User: The target is the copper chaperone CopZ from Thermonema: MLKNQICLLLLGLLHIGGYAQQIKRVELGIDGLTCSQCMRSVEIALRKQPGVEAVRVDLQATTAYVETNERLQLPLLKHAVEQAGFSVRSVALFFASPLSITSCMKQGGGCLVWLQEEENTAACQKVYVAGRTILSKRAYKQWARRHLLPAQACADCLSNVWYVSKAPYDETAVK

The starting design is a 74-residue minibinder: NSIEELVEEFFRSPDVRNFYMNEPELRESLIRILRLVKQGRITRRQIINSLRMMGVESREHMRLFMRIVRRALD

This is the structural model for those sequences.
Amino acid sequence: MLKNQICLLLLGLLHIGGYAQQIKRVELGIDGLTCSQCMRSVEIALRKQPGVEAVRVDLQATTAYVETNERLQLPLLKHAVEQAGFSVRSVALFFASPLSITSCMKQGGGCLVWLQEEENTAACQKVYVAGRTILSKRAYKQWARRHLLPAQACADCLSNVWYVSKAPYDETAVK
Amino acid sequence: NSIEELVEEFFRSPDVRNFYMNEPELRESLIRILRLVKQGRITRRQIINSLRMMGVESREHMRLFMRIVRRALD
């Protein structure tokens, strides 16, 4: 509830400023979180990264909740988690405005394409993204074996292509 | 046999009990590690990292717990 209200307020304010399609929040599923100290280590590592405004880590959900701005580089978040000794299991994004990707959108240090042909999303709708540079090697390999990848439209984003879905990973497995 | 019983093997050593007497969260964290081991969701490097973060840095204590990890996979 509060998350949706915050995004709606930002959307109204940002129509003036031209902040369309900016990533405002990231949810990182993290494997290896076993203790309070582990949680704090990840929190500290993420807070050091560009474009990170706030971090909260939930040990039971094994999830980091990250508020972000336009300087965000998602691959640096993956790197920070790995340097702290953990791994990224999943990534979800929230955009400040309705998400519209016609072929390829550059944002957050990579390139977004729809996993399946999709219409636009509502503002602040959670979307799930998978990519070699933002998931752990194991998580990406498991995801990639279960999905048919669309023809590549992002010629200059080779390894930094991220596949976007409105549904969680398990619901998008169509192989 | 149970994850809790395996964790208590770690604390069977008097040296371990004495060294970690002021670490009240340690048992729960070791239980979490073993659950993740059984689920295949934690690597050996991550186990060692977690142990260090919880103050388990003794080579002897790490070796003891890694034996317990191996038994959790049996």

How does it sit on the target?

Advisor: All structures and binding changes here are computed, not measured. The binder uses helices 2 and 3 and the loop between them. On helix 2, E25 hydrogen-bonds to target S36, while S29, R32 and I33 gather around target T34. In the loop, G40 bonds to target R138, R41 forms a salt bridge with target D31, and I42 rests against target G32. On helix 3, Q46 and S50 hydrogen-bond to target S87 and T34 respectively, and M53 and M54 together cover target C35, Q37, C38 and F86.

User: What happens to binding with N49->H in the binder?

Advisor: It likely goes up. On helix 3, asparagine only grazes target A84, G85 and F86. Histidine hydrogen-bonds to the A84 backbone and lies against G85 and F86. Its ring offers both a polar nitrogen and a flat surface, which probably suits this patch. This variant becomes the baseline.

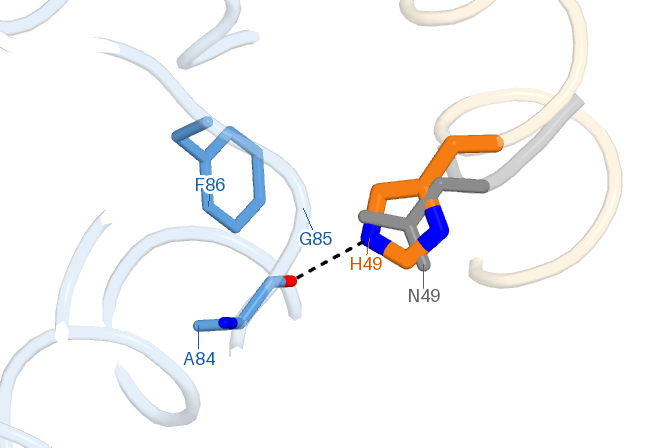
N49->H beside target A84, G85 and F86, with the old side chain gray, the new one orange and target residues blue. These views use one predicted model apiece and draw its polar contacts as dashes; the discussion ignores those that don't recur across predictions.

User: Is the Y20->K variant's binding stronger or weaker?

Advisor: Stronger, in the prediction. The loop tyrosine has no lasting target contact, while lysine brushes target Q37. Elsewhere, binder Q46 settles against target G32, and binder E25 loses its bond to the backbone of target S36. These small shifts do not clearly explain the gain. K20 is kept.

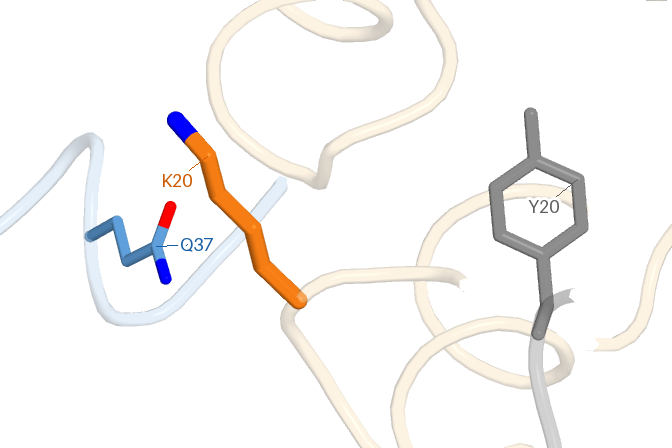
Y20->K near target Q37, with the old binder laid onto the new pose.

User: Suppose R41->A were present. Would this be a poorer binder?

Advisor: Yes, it is predicted to be poorer. In the baseline, this loop arginine pairs with target D31 and hydrogen-bonds to target T62. Alanine does neither, and binder I42 also loses contact with target G32. Those losses apparently outweigh any relief from removing a positive charge near target R89. R41 stays.

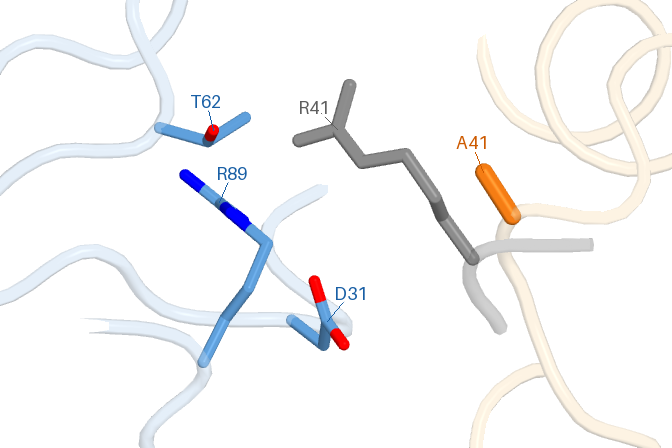
R41->A with target D31, T62 and R89.

User: After the Q46->R mutation, does binding go down?

Advisor: Yes, predicted binding falls sharply. From helix 3, glutamine fits against target G32 and hydrogen-bonds to target S87 and the D31 backbone. The arginine variant cannot be placed reliably, so its contacts are unknown. A longer, charged side chain may not fit this polar site. Q46 stays.

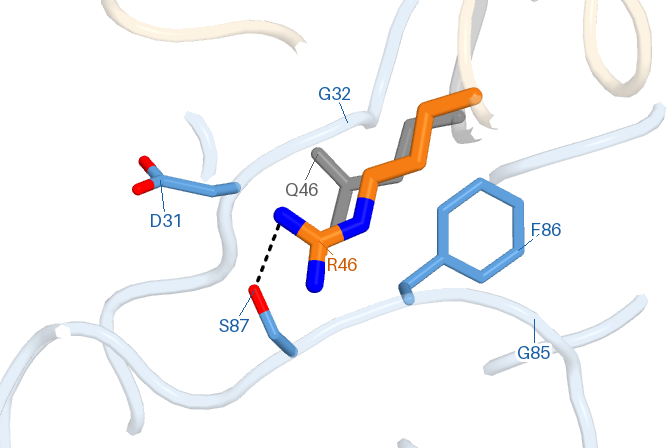
Q46->R with target D31, G32, G85, F86 and S87.

User: Is the F19->L variant predicted to be the better binder?

Advisor: No, it is predicted to be comparable. Neither side chain at this loop position keeps contact with the target. Binder S29 gains contact with target C35, with no evident benefit. The baseline retains F19.

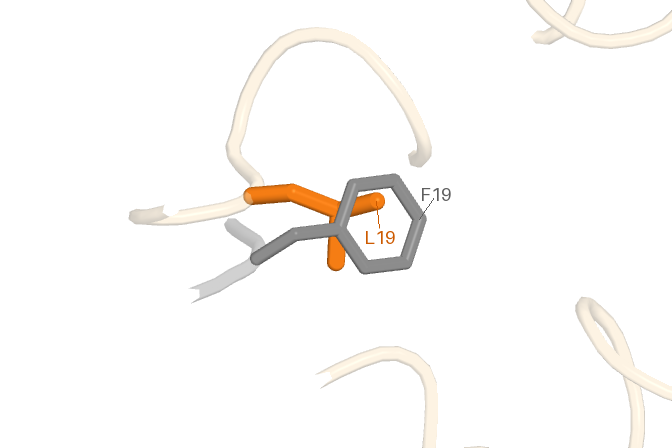
F19->L, with no target residue close enough to draw.

User: Can E25->P + L36->R + R41->I + Q46->R out-bind the baseline?

Advisor: No, it is expected to fall far short. In the baseline, binder E25, R41 and Q46 make polar contacts, and binder L36 skims target L33 and T34. The variant has no dependable modelled arrangement. Q46->R is already very damaging alone, and proline may disturb helix 2, but the contributions cannot be separated. None of these mutations is kept.

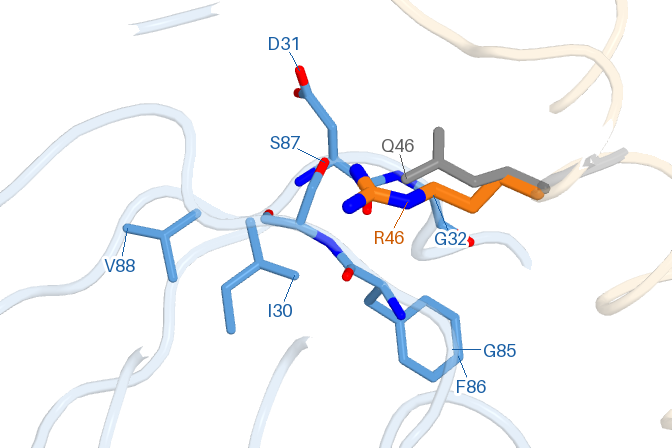
Q46->R near target D31, G32, F86 and S87, with the variant laid onto the earlier design's pose.

User: What happens to binding in the I33->Y variant?

Advisor: It likely drops a long way. Isoleucine on helix 2 sits against target T34, and with tyrosine the binder's placement becomes uncertain. The large aromatic ring plausibly crowds a space that suits a smaller aliphatic group. I33 remains.

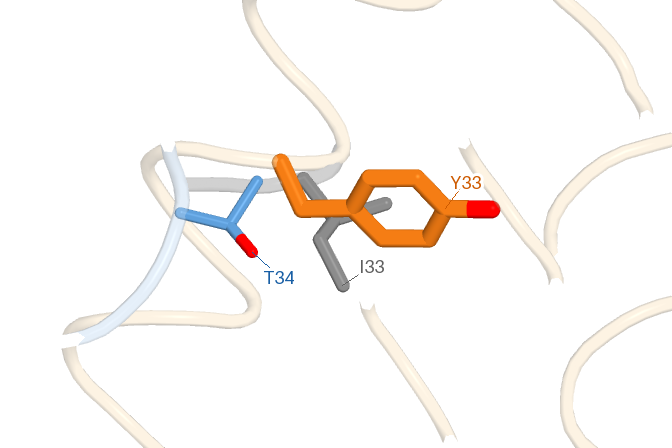
I33->Y beside target T34.

User: Which word fits binding with Q46->L, stronger or weaker?

Advisor: Weaker, as modelled. Leucine finds contact with target F86, but its side chain cannot make glutamine's hydrogen bonds to target D31 and S87. Both this position and binder I42 also lose contact with target G32. Together with the arginine result, this suggests that the site favors glutamine's combination of size and polarity. The baseline is unchanged.

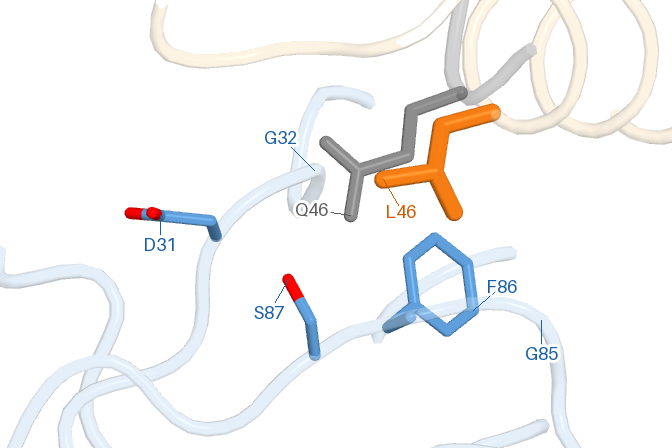
Q46->L with target D31, G32, G85, F86 and S87.

User: If H49->V were present, would the design bind more poorly?

Advisor: Yes, poorer binding is expected. Valine still meets target F86, but gives up the contact with G85 and the hydrogen bond to the A84 backbone. Both valine and the original asparagine lack that bond, which supports the idea that histidine's reach and bonding matter. H49 stays.

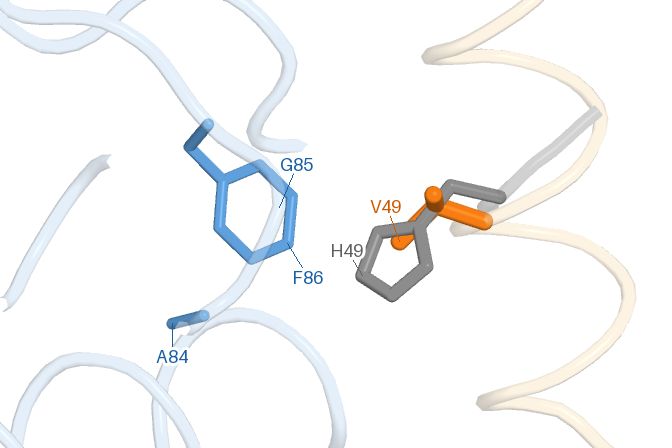
H49->V beside target A84, G85 and F86.

User: Does binding go down after the binder mutation L36->S?

Advisor: No, it is predicted to go up instead. Leucine on helix 2 only skims target L33 and T34, and serine just brushes T34. Meanwhile, binder R41 trades its salt bridge with target D31 for close contact with target D31 and R89. A smaller residue may let the neighboring loop settle differently, though the contacts leave the cause unclear. The mutation joins the baseline.

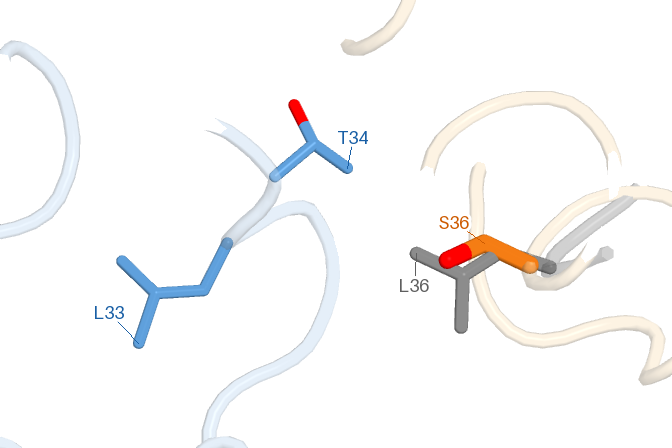
Binder L36->S near target L33 and T34.

User: Is I42->T predicted to make a better binder?

Advisor: No, the prediction is about equal. Isoleucine in the loop rests against target G32, whereas threonine only lightly meets target G32 and R138. Binder R41 gains a backbone-to-backbone hydrogen bond with target G32, perhaps offsetting the looser fit. I42 is retained.

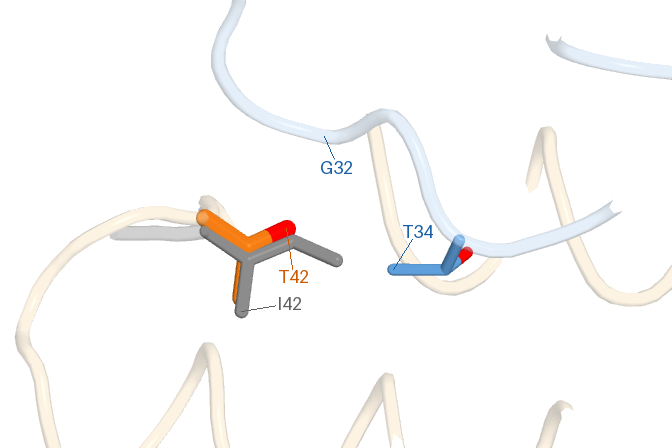
I42->T with target G32 and T34.

User: Can the R41->G variant out-bind the baseline?

Advisor: No, its computed binding falls short. Arginine now lies along target D31 and R89, while glycine makes only glancing contact with target D31 and G32. Even without the salt bridge, the long side chain seems useful, and glycine may also loosen the loop. R41 stays.

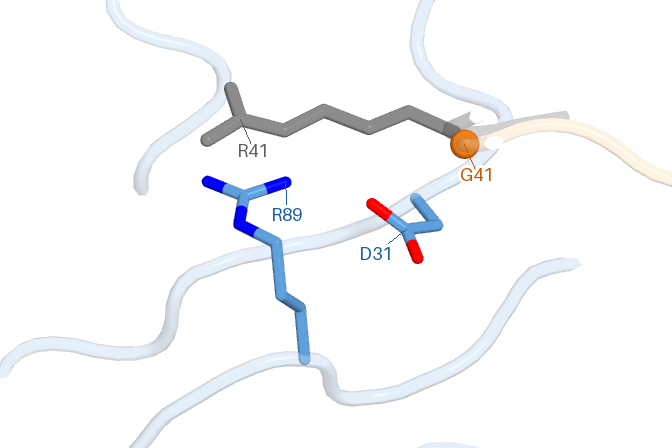
R41->G with target D31 and R89.

User: What happens to binding with E25->F + R32->I + I33->Y + R41->M?

Advisor: It likely goes down steeply. The mutations replace binder E25, bonded to target S36; R32, against target T34 and L59; I33, against target T34; and R41, along target D31 and R89. No trustworthy pose shows what the replacements do. I33->Y causes a large loss alone and could be enough here, but the others may contribute. All are left out.

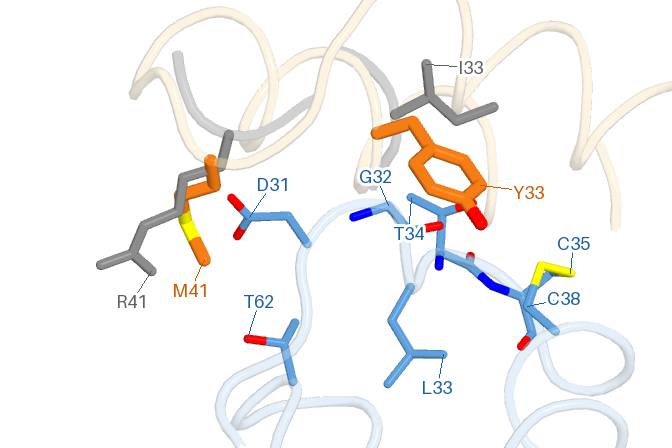
R41->M + I33->Y near target D31, G32, T34 and T62, with the variant laid onto the earlier design's pose.

User: For R41->L, is binding stronger or weaker?

Advisor: Much weaker, by prediction. Leucine scarcely reaches target D31 and G32, losing arginine's close fit with target D31 and R89. Since alanine and glycine also fare worse, a long side chain with a polar end appears to matter. The contacts do not explain why leucine costs so much. Arginine is retained.

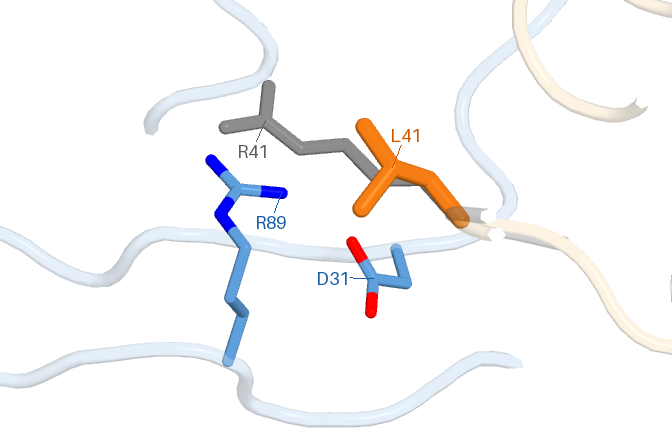
R41->L with target D31 and R89.

User: Suppose the binder carried S36->A + S50->T + M53->I + D74->Q. Would it be poorer?

Advisor: No, it is predicted to be better. On helix 3, S50 hydrogen-bonds to target T34, whereas T50, with its extra methyl group, nestles against target C35 and C38. I53 keeps methionine's contact with target Q37 but not C38. Binder A36 grazes target T34 as serine does, and position 74 has no stable contact either way. Binder R41 also gains a backbone-to-backbone hydrogen bond with target G32.

A closer fit at the cysteines is a plausible cause, but no variant isolates any of these mutations. All four enter the baseline.

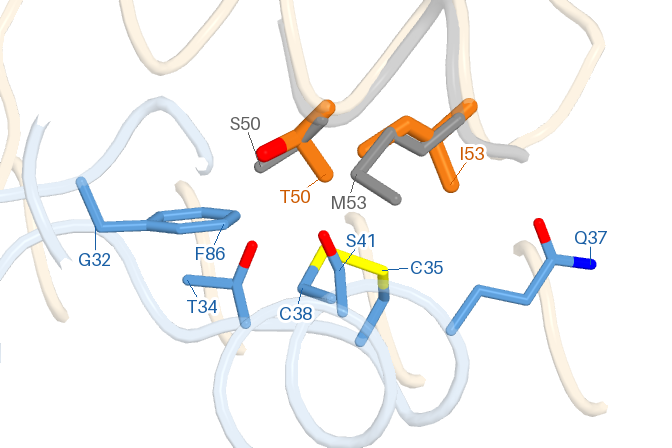
S50->T + M53->I near target T34, C35, Q37 and C38.

User: After N22->P, does binding go down?

Advisor: No, it stays level in the prediction. Neither residue at this loop position engages the target steadily, and the loop seems to tolerate proline's rigidity. Binder S29 and I53 gain contacts with target C35 and C38 respectively, without a clear advantage. N22 stays.

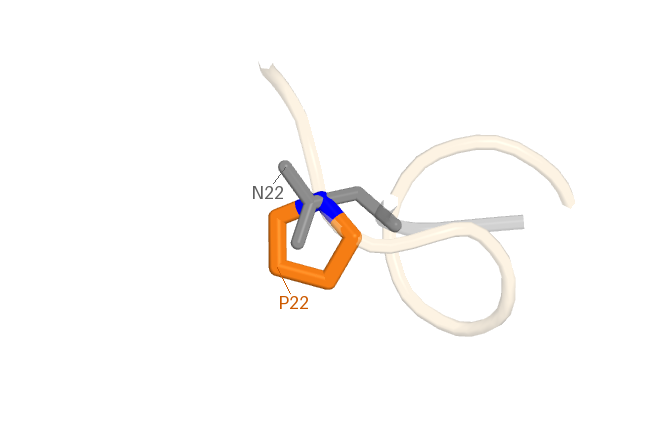
N22->P, with no target residue near enough to draw.

User: Is the N1->P variant predicted to be the better binder?

Advisor: No, predicted binding is similar. The binder's first residue makes no persistent target contact as asparagine or proline, which fits the lack of effect. The mutation is not carried forward.

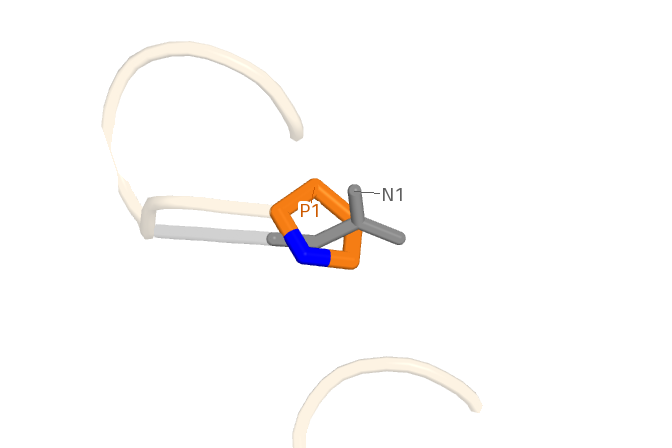
N1->P, with no target residue close enough to show.

User: Which design comes out best overall?

Advisor: The one carrying Y20->K + L36->A + N49->H + S50->T + M53->I + D74->Q relative to the start. Its predicted binding is far better, and its interface is modelled with confidence.

Its sequence is: NSIEELVEEFFRSPDVRNFKMNEPELRESLIRILRAVKQGRITRRQIIHTLRIMGVESREHMRLFMRIVRRALQ

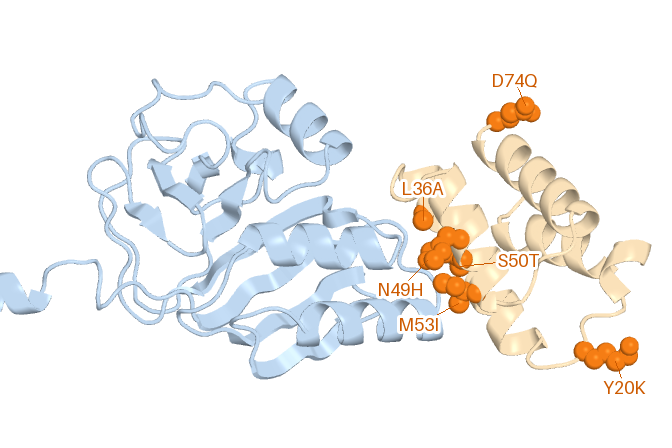
The whole final complex, with the target pale blue, the binder pale orange and side chains that differ from the start as orange spheres.

User: What does this target want from a binder?

Advisor: The predictions favor a close fit along target D31 to C38, supported by hydrogen bonds near A84 to S87. On binder helix 3, that means glutamine at 46 for target G32 and S87, and histidine at 49 for target A84, G85 and F86. Binder T50, I53 and M54 supply largely nonpolar cover for target C35, Q37 and C38, although T50 and I53 are supported only as part of a group.

On helix 2, binder S29 bonds to the backbone of target T34, with R32 and the aliphatic I33 against the same residue. In the loop, arginine is favored at 41, beside target D31 and R89, while the G40 backbone bonds to target R138 and position 42 accepts isoleucine or threonine. At the edges, the predictions favor a small residue at binder 36 and lysine at 20.

They disfavor tyrosine at binder 33, glycine, alanine or leucine at 41, arginine or leucine at 46, and valine at 49. Where a polar side chain already fits this target, the hydrophobic replacements tried lower predicted binding.